The target was the ribonuclease P protein component from Bacteroidota.

Target sequence: MADNSGSPDLLFAQTFSKDEKLTSKKAISLLFKEGKSFFKYPYKLIYSVTPAESQLPKVLISIPKKNFKKAVDRNKLKRQTREIYRKNKFLFGQEEEKFIPNHLGFIYVGKEKEDFSVLERSIIKLLKMFISKSKK

Starting nanobody sequence: QVQLVESGGGLVQAGGSLRLSCAASGSITNPDLMGWYRQAPGKQRDFLAVILRDGQTDYADSVKGRFTISRDNAKNTAYLQMNSLKVEDTAVYYCAAFGILKGMGWYWGQGTQVTVSS

The predicted pose of the binder on its target:
């Protein structure tokens, strides 16, 4: 059982727990069907916002098998994507009023594995684009 | 079955322009993303431009200001207007579309040759 006794703001904890993973097939399908998106190569960010019932987004990371046949390559990209997200999700909490999506997806659309710095810049830009749009 | 058909390639003088078209048909209609990549001999396939259904775009730095992507959702077609072409733009240009059909990923056309002569 997870211990939540400290009650810190998990946006700043730089962790990525099971509760932050989007696993419901119905929710994933709805996210792709009706979610809004931003794009910054090599990622597409998809998101949905409903009246929040949780403190953290549930996150999907998708590396299409069609583009990357080797599991080792997909697993490396997933690890890098999670690392960048968990270190940067604090951006949702930087403003006095937090605007947090309930579902969030990072879809890798690059033809090849890009360098970590390219992945990092893309994800940070996408998070900032979301936050900027939600203020207006 | 998904089918992407590129057209508009050919030979053009440096400084000239070409407009590429890509029509999507089959089981993918009104794709979420349409885009263009290119591959020069001996090189990897490079990202050029993408356009989302809602009109958002992104470009590789190497083509910003010279290339413009657009789409006509009713015709399932994306366009790449290429201006101020350079010899370095010589490549096979591939259309791509992103769909959520039997698997998430890009679908690719067969490519169209663009040759820029000095």
């Amino acid at each position: 059982m997870a211990d939540n006794s400290g009650s810190p703001d998990l946006l700043f904890a730089q962790t990525f727990s099971k509760d932050e993973k989007l696993t419901s097939k119905k929710a994933i399908s709805l996210l792709f069907k009706e979610g809004k998106s931003f794009f910054k190569y090599p990622y597409k960010l998809i998101y949905s916002v409903t009246p929040a019932e949780s403190q953290l987004p549930k996150v999907l990371i998708s590396i299409p098998k069609k583009n990357f046949k080797k599991a080792v390559d997909r697993n490396k990209l997933k690890r890098q994507t999670r690392e960048i997200y968990r270190k940067n999700k604090f951006l949702f909490g930087q403003e006095e009023e937090k605007f947090i999506p309930n579902h969030l997806g990072f879809i890798y659309v690059g033809k090849e594995k890009e360098d970590f710095s390219v992945l990092e810049r893309s994800i940070i830009k996408l998070l900032k684009m979301f936050i900027s749009k939600s203020k207006k | 079955q998904v089918q992407l058909v590129e057209s508009g390639g050919g030979l053009v003088q440096a400084g000239g322009s070409l407009r590429l078209s890509c029509a999507a048909s089959g089981s993918i209609t009104n794709p979420d993303l349409m885009g263009w990549y290119r591959q020069a001999p001996g090189k990897q396939r490079d990202f050029l431009a993408v356009i989302l259904r809602d009109g958002q775009t992104d470009y590789a730095d190497s083509v910003k200001g010279r290339f413009t992507i657009s789409r006509d959702n009713a015709k399932n077609t994306a366009y790449l207007q290429m201006n101020s072409l350079k010899v370095e733009d010589t490549a096979v240009y591939y259309c791509a579309a992103f769909g959520i059909l039997k698997g998430m990923g890009w679908y690719w056309g067969q490519g169209t040759q663009v040759t820029v002569s000095s």

All structures and effects described here came from computation, and none was measured in an experiment.

The first trial made the mutation D58→R in the nanobody's CDR2 (numbering runs sequentially along each chain). Predicted binding was far weaker than for the starting design, our initial reference. D58 had formed a salt bridge with the target's K40, hydrogen-bonded to the backbone of Y41 and rested against F39. The variant could not be placed reliably on the target, plausibly because arginine brought a positive charge up to a lysine.

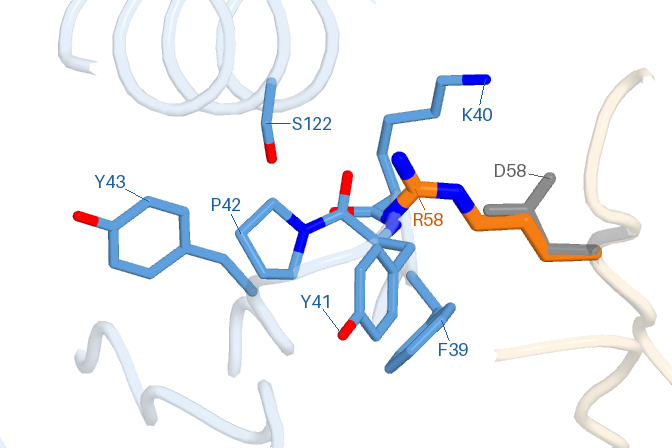
D58→R, overlaid on the earlier design's pose near target F39, K40 and Y41, with the old side chain gray, the new one orange and target residues blue. Here and below, any dashes link polar atoms that lie close in one sampled model; only those that persist from model to model count as bonds in the text.

Trial 2 combined L33→I in CDR1 with V50→I in CDR2, and the pair was predicted to bind worse than the reference. Both original residues had touched the target's F39, and L33 also reached K44. The new binding geometry was uncertain. Shifting a branch or adding a carbon may have spoiled the fit around F39, though neither mutation was tested alone.

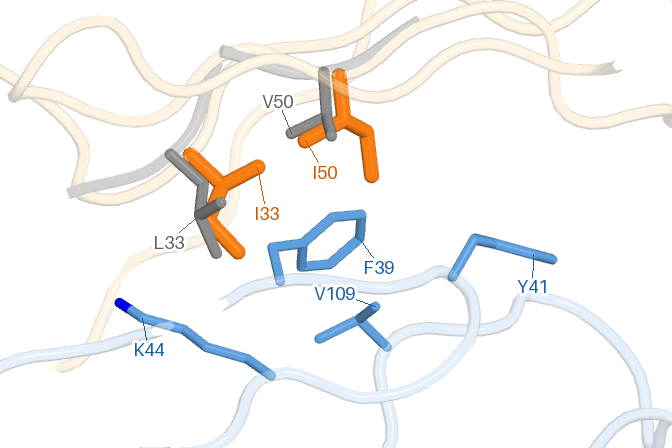
L33→I and V50→I beside target F39, Y41, K44 and V109.

In trial 3, CDR3 received W106→E and Y107→Q, which together were predicted to destabilize the complex. W106 had lain against the target's V109 and hydrogen-bonded to its backbone, while Y107 lay along K66. No dependable pose emerged. Giving up two aromatic rings for polar side chains probably cost useful contact surface.

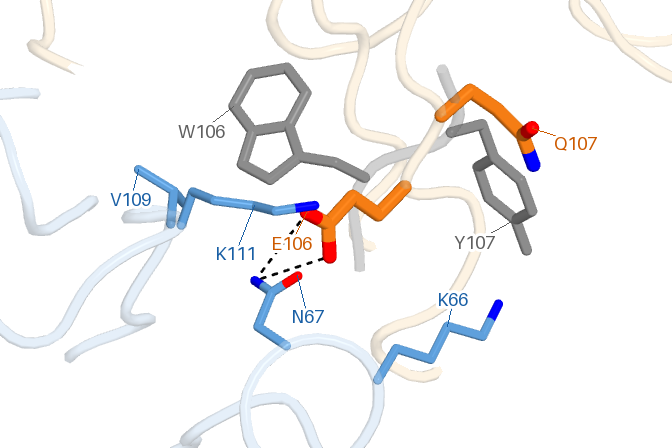
W106→E and Y107→Q with target K66, N67, V109 and K111.

Trial 4 tested D58→T. This variant was predicted to bind much more weakly, and its position on the target was unresolved. Threonine can form hydrogen bonds but cannot supply the salt bridge to the target's K40, suggesting that polarity alone was insufficient.

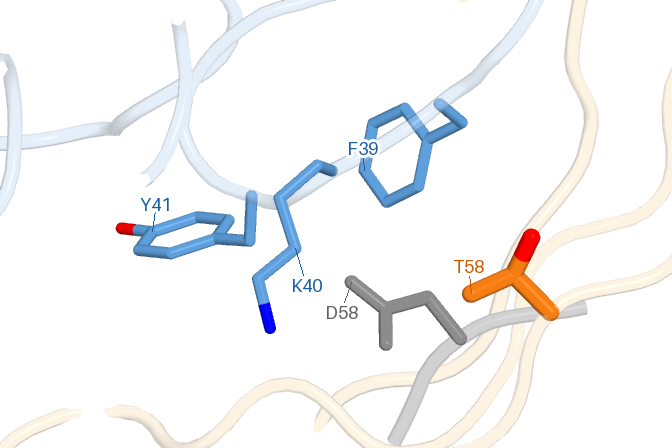
D58→T near target F39, K40 and Y41.

Trial 5 paired L33→A with Y107→F and was far inferior to the reference by the score. Alanine removed most of the side chain that had met the target's F39 and K44, while phenylalanine removed the hydroxyl from the ring beside K66. The former seemed the larger disturbance, but with two mutations and no trustworthy pose, the loss could not be assigned.

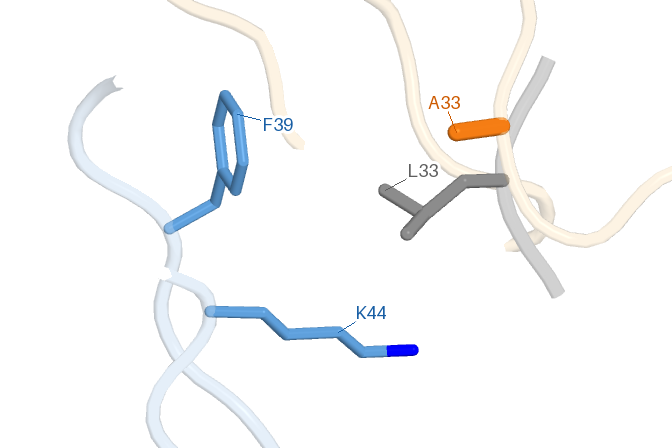
L33→A next to target F39 and K44.

With F98→Y in CDR3, trial 6 gave weaker predicted binding. F98 had nestled against the target's I107 and V109, both hydrophobic. The tyrosine's placement remained unclear, but its hydroxyl may have been poorly accommodated on that nonpolar patch.

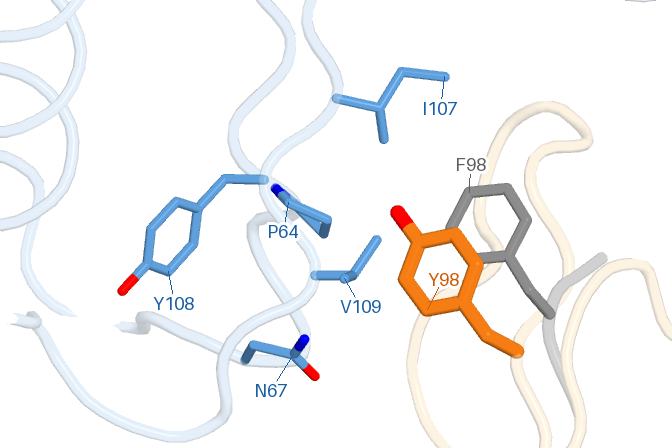
F98→Y among target P64, N67, I107, Y108 and V109.

Trial 7 introduced D58→L, which was predicted to destabilize the complex greatly. Leucine is roughly the shape of aspartate and might in principle have kept the contact with the target's F39, but it offers K40 no charge. The modelling settled on no clear arrangement.

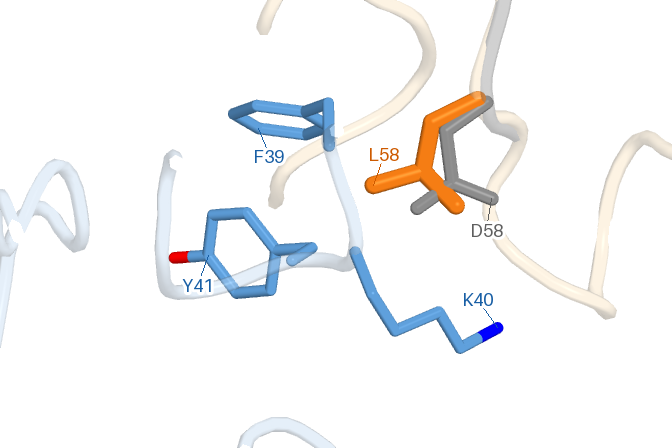
D58→L, superimposed on the earlier design's pose, with target F39, K40 and Y41.

For D58→V, in trial 8, predicted binding was far weaker than the reference's. Here too the pose was indeterminate. A smaller hydrophobic residue did no apparent good, consistent with the missing acid mattering more than bulk.

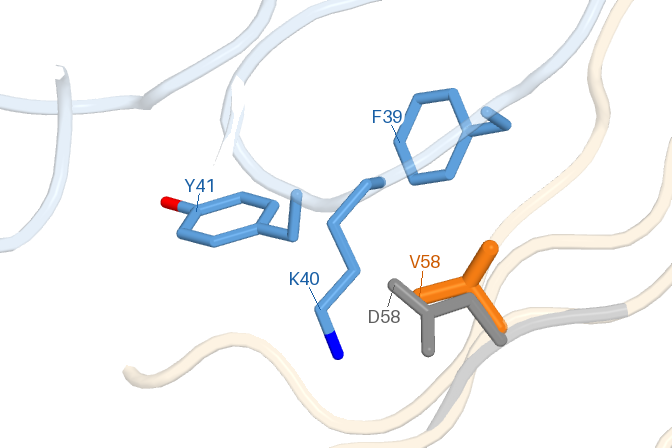
D58→V, laid over the earlier design's pose, near target F39, K40 and Y41.

Trial 9 made D58→S, and the nanobody was predicted to bind much worse, without a well-defined orientation. Serine is small and polar, so crowding was an unlikely cause. Losing the carboxylate opposite the target's K40 remained the simplest explanation.

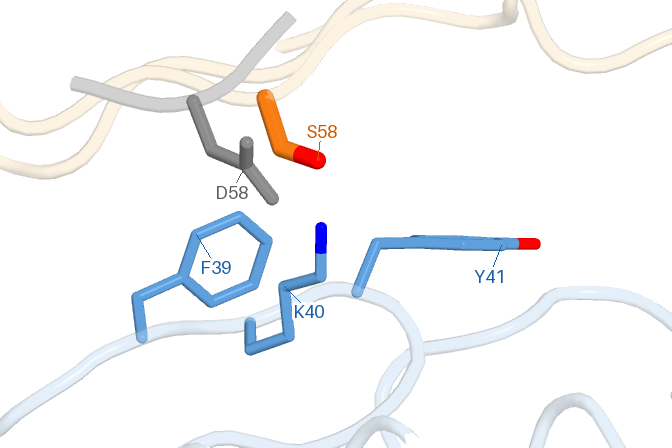
D58→S beside target F39, K40 and Y41.

Trial 10 joined L52→K in CDR2 to Y107→F. The combination was predicted to bind far more weakly. L52 had been part of the hydrophobic group around the target's F39, and a lysine there might also have been repelled by the nearby K44. That was only a possibility, since the pose was unreliable and Y107→F was never tested by itself.

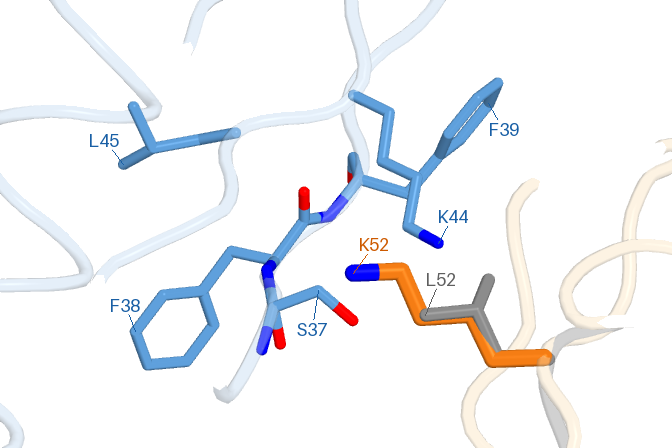
L52→K, overlaid on the earlier design's pose, with target S37, F38, F39, K44 and L45.

In trial 11, L101→I in CDR3 left predicted binding essentially unchanged, and it was not kept. Neither leucine nor isoleucine made a persistent contact with the target, so exchanging these similar side chains presumably had little to act on.

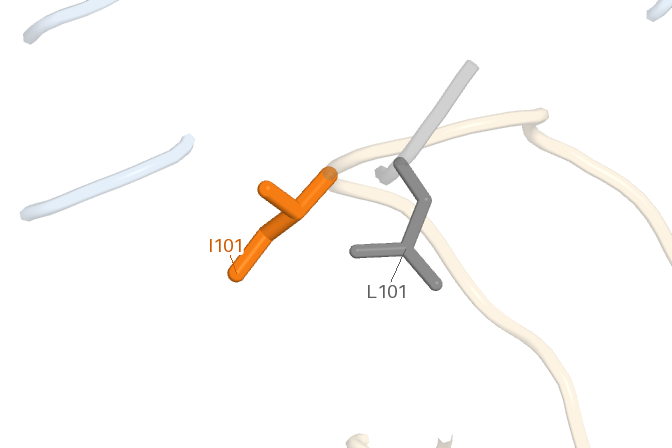
L101→I, with no target residue near enough to be drawn.

Trial 12 tried D58→H and came out far inferior by the score, with no convincing placement. Histidine can donate and accept hydrogen bonds, but it is not an acid like aspartate. As with the other replacements here, the salt bridge to the target's K40 was no longer available.

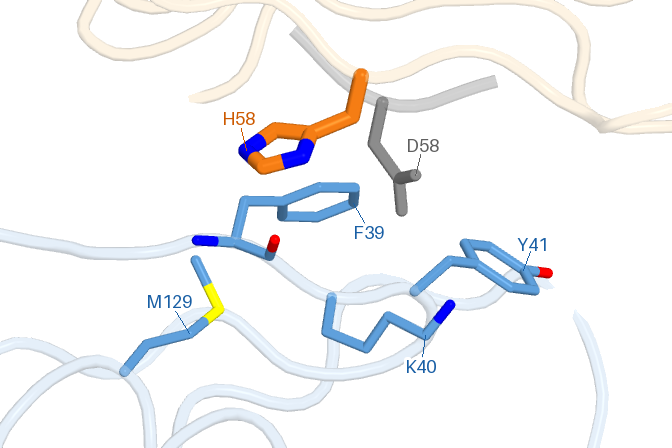
D58→H with target F39, K40, Y41 and M129.

The mutations in trial 13 were L52→Y and, in CDR3, G105→D. Predicted binding fell sharply. L52 had sat against the target's F39, whereas G105 only grazed P64. A larger ring might have crowded F39, or aspartate might have suited the loop poorly, and the uncertain structure could not distinguish these explanations.

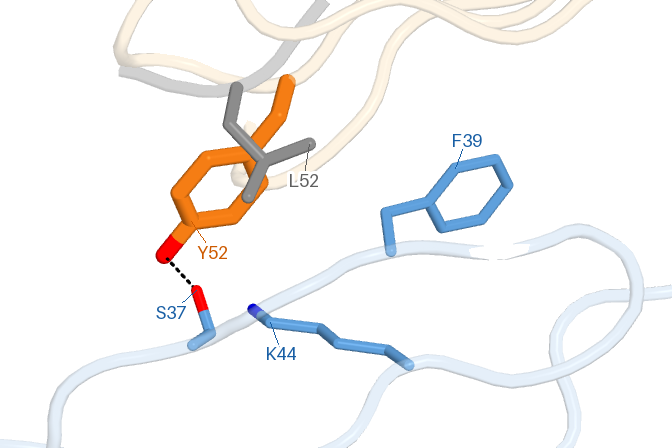
L52→Y near target S37, F39 and K44.

Trial 14 made L52→P alone, which was predicted to bind worse than the reference. No firm pose was obtained. Proline is shorter than leucine and constrains the backbone, so it may have lost contact with the target's F39 or distorted CDR2. Every variant that replaced L52 had fared worse, suggesting that leucine fitted this spot well.

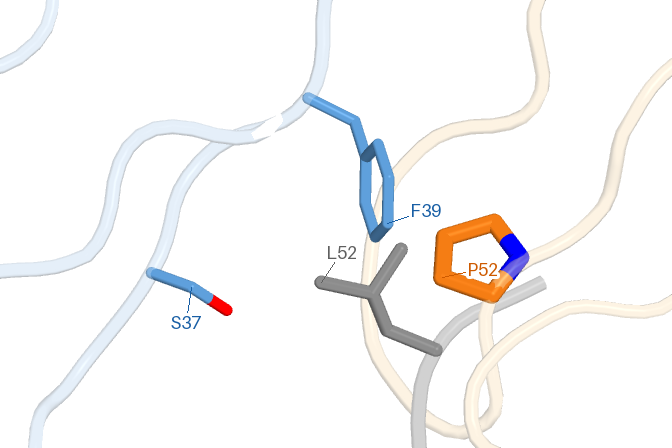
L52→P beside target S37 and F39.

Trial 15 placed I100→Y in CDR3. It was predicted to bind far more tightly and became the new reference. Like isoleucine, tyrosine leaned on F32 in a target helix, and the nanobody's M104 gained a contact with the target's P64. An aromatic ring may have matched F32 better or helped CDR3 settle, although these modest contact changes did not fully explain so large a gain.

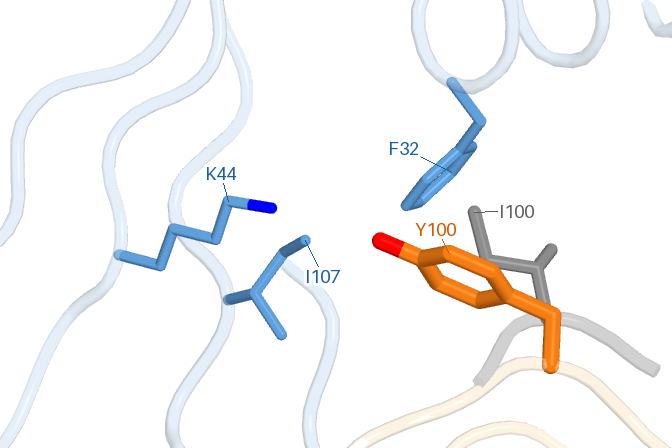
I100→Y with target F32, K44 and I107.

Trial 16 added F98→W to that design and was predicted to stabilize the complex further, so it was carried forward. Phenylalanine had touched the target's I107 and V109, whereas tryptophan touched P64 and V109. The nanobody's Y107 gained a hydrogen bond to the target's K66, while L33 lost contact with the target's K44 and M104 with its S62. The broad indole seemed to bridge two target loops without the hydroxyl that tyrosine had brought, though tyrosine had been tested before Y100 was present.

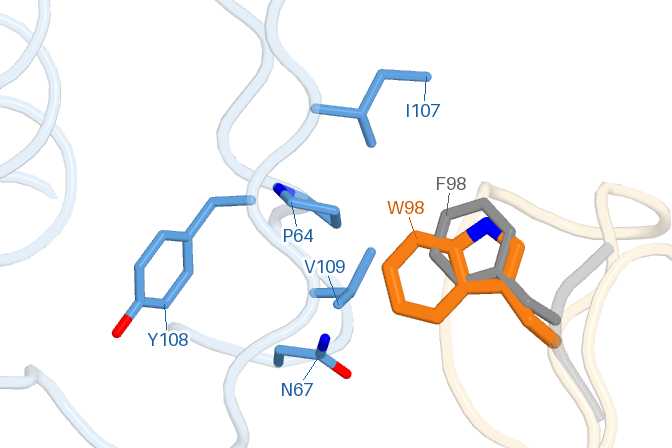
F98→W among target P64, N67, I107, Y108 and V109.

Trial 17 introduced G103→D and G105→Q into CDR3 of the reference carrying Y100 and W98. Predicted binding was stronger, and both were kept. The glycines had only brushed the target's K66, with G105 also skimming N67. Now D103 formed a salt bridge with K66, Q105 lay against that same lysine, and W98 reached the target's N67. In exchange, Y107 lost its contacts with K66, and Y100 no longer held against the target's F32. The new grip on K66 presumably outweighed those losses, but the credit belonged to the pair.

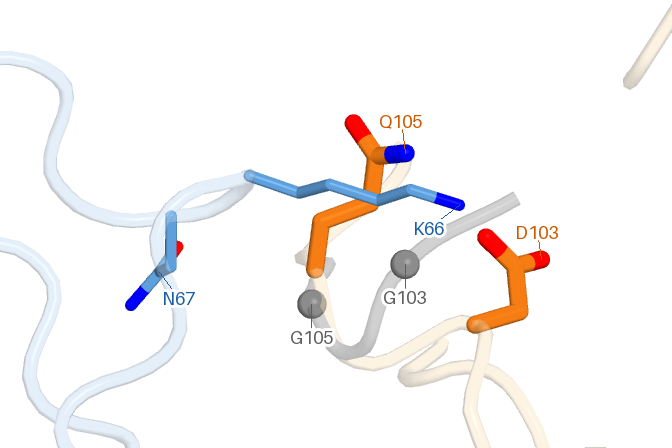
G103→D and G105→Q next to target K66 and N67.

That design was the best overall. It carried F98→W, I100→Y, G103→D and G105→Q, all in CDR3, and was predicted to bind far better than the starting nanobody, with a confidently modelled interface.

Final nanobody sequence: QVQLVESGGGLVQAGGSLRLSCAASGSITNPDLMGWYRQAPGKQRDFLAVILRDGQTDYADSVKGRFTISRDNAKNTAYLQMNSLKVEDTAVYYCAAWGYLKDMQWYWGQGTQVTVSS

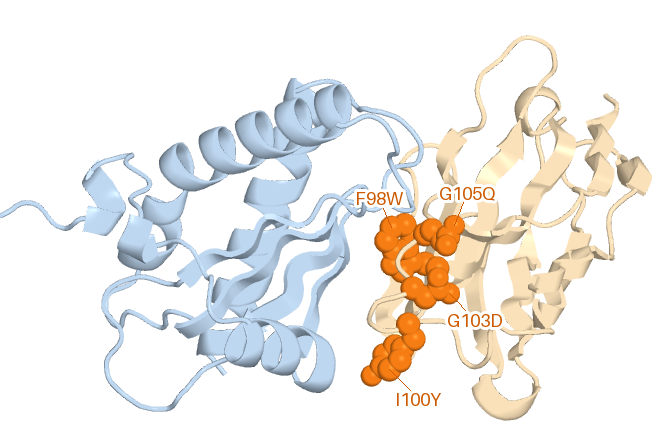
The whole final complex, with the target pale blue, the nanobody pale orange and the side chains that differ from the start as orange spheres.

So what did this target want from a binder? The predictions favored acids facing its lysines. The clearest case was the nanobody's D58 opposite K40, where basic, polar and hydrophobic replacements all fared far worse. D32 paired with the target's K44, and D103, accompanied by Q105, with K66.

They also favored keeping the aliphatic L33, V50 and L52 around the target's F39. Nearby, the nanobody's Q56 hydrogen-bonded to the backbone of that target strand and its framework F47 met the target's Y41, though neither was varied. In CDR3 the preference was for large side chains: W98 across the target's P64, N67 and V109, W106 on V109 and its backbone, and M104 against F32, P64 and I107. Tyrosine was favored at position 100, even though its contact with F32 did not persist in the final model.

The changes to avoid, according to the predictions, were removing the acid at position 58, reshaping the hydrophobic group around F39, putting tyrosine at 98, and trading the aromatics at 106 and 107 together for polar residues.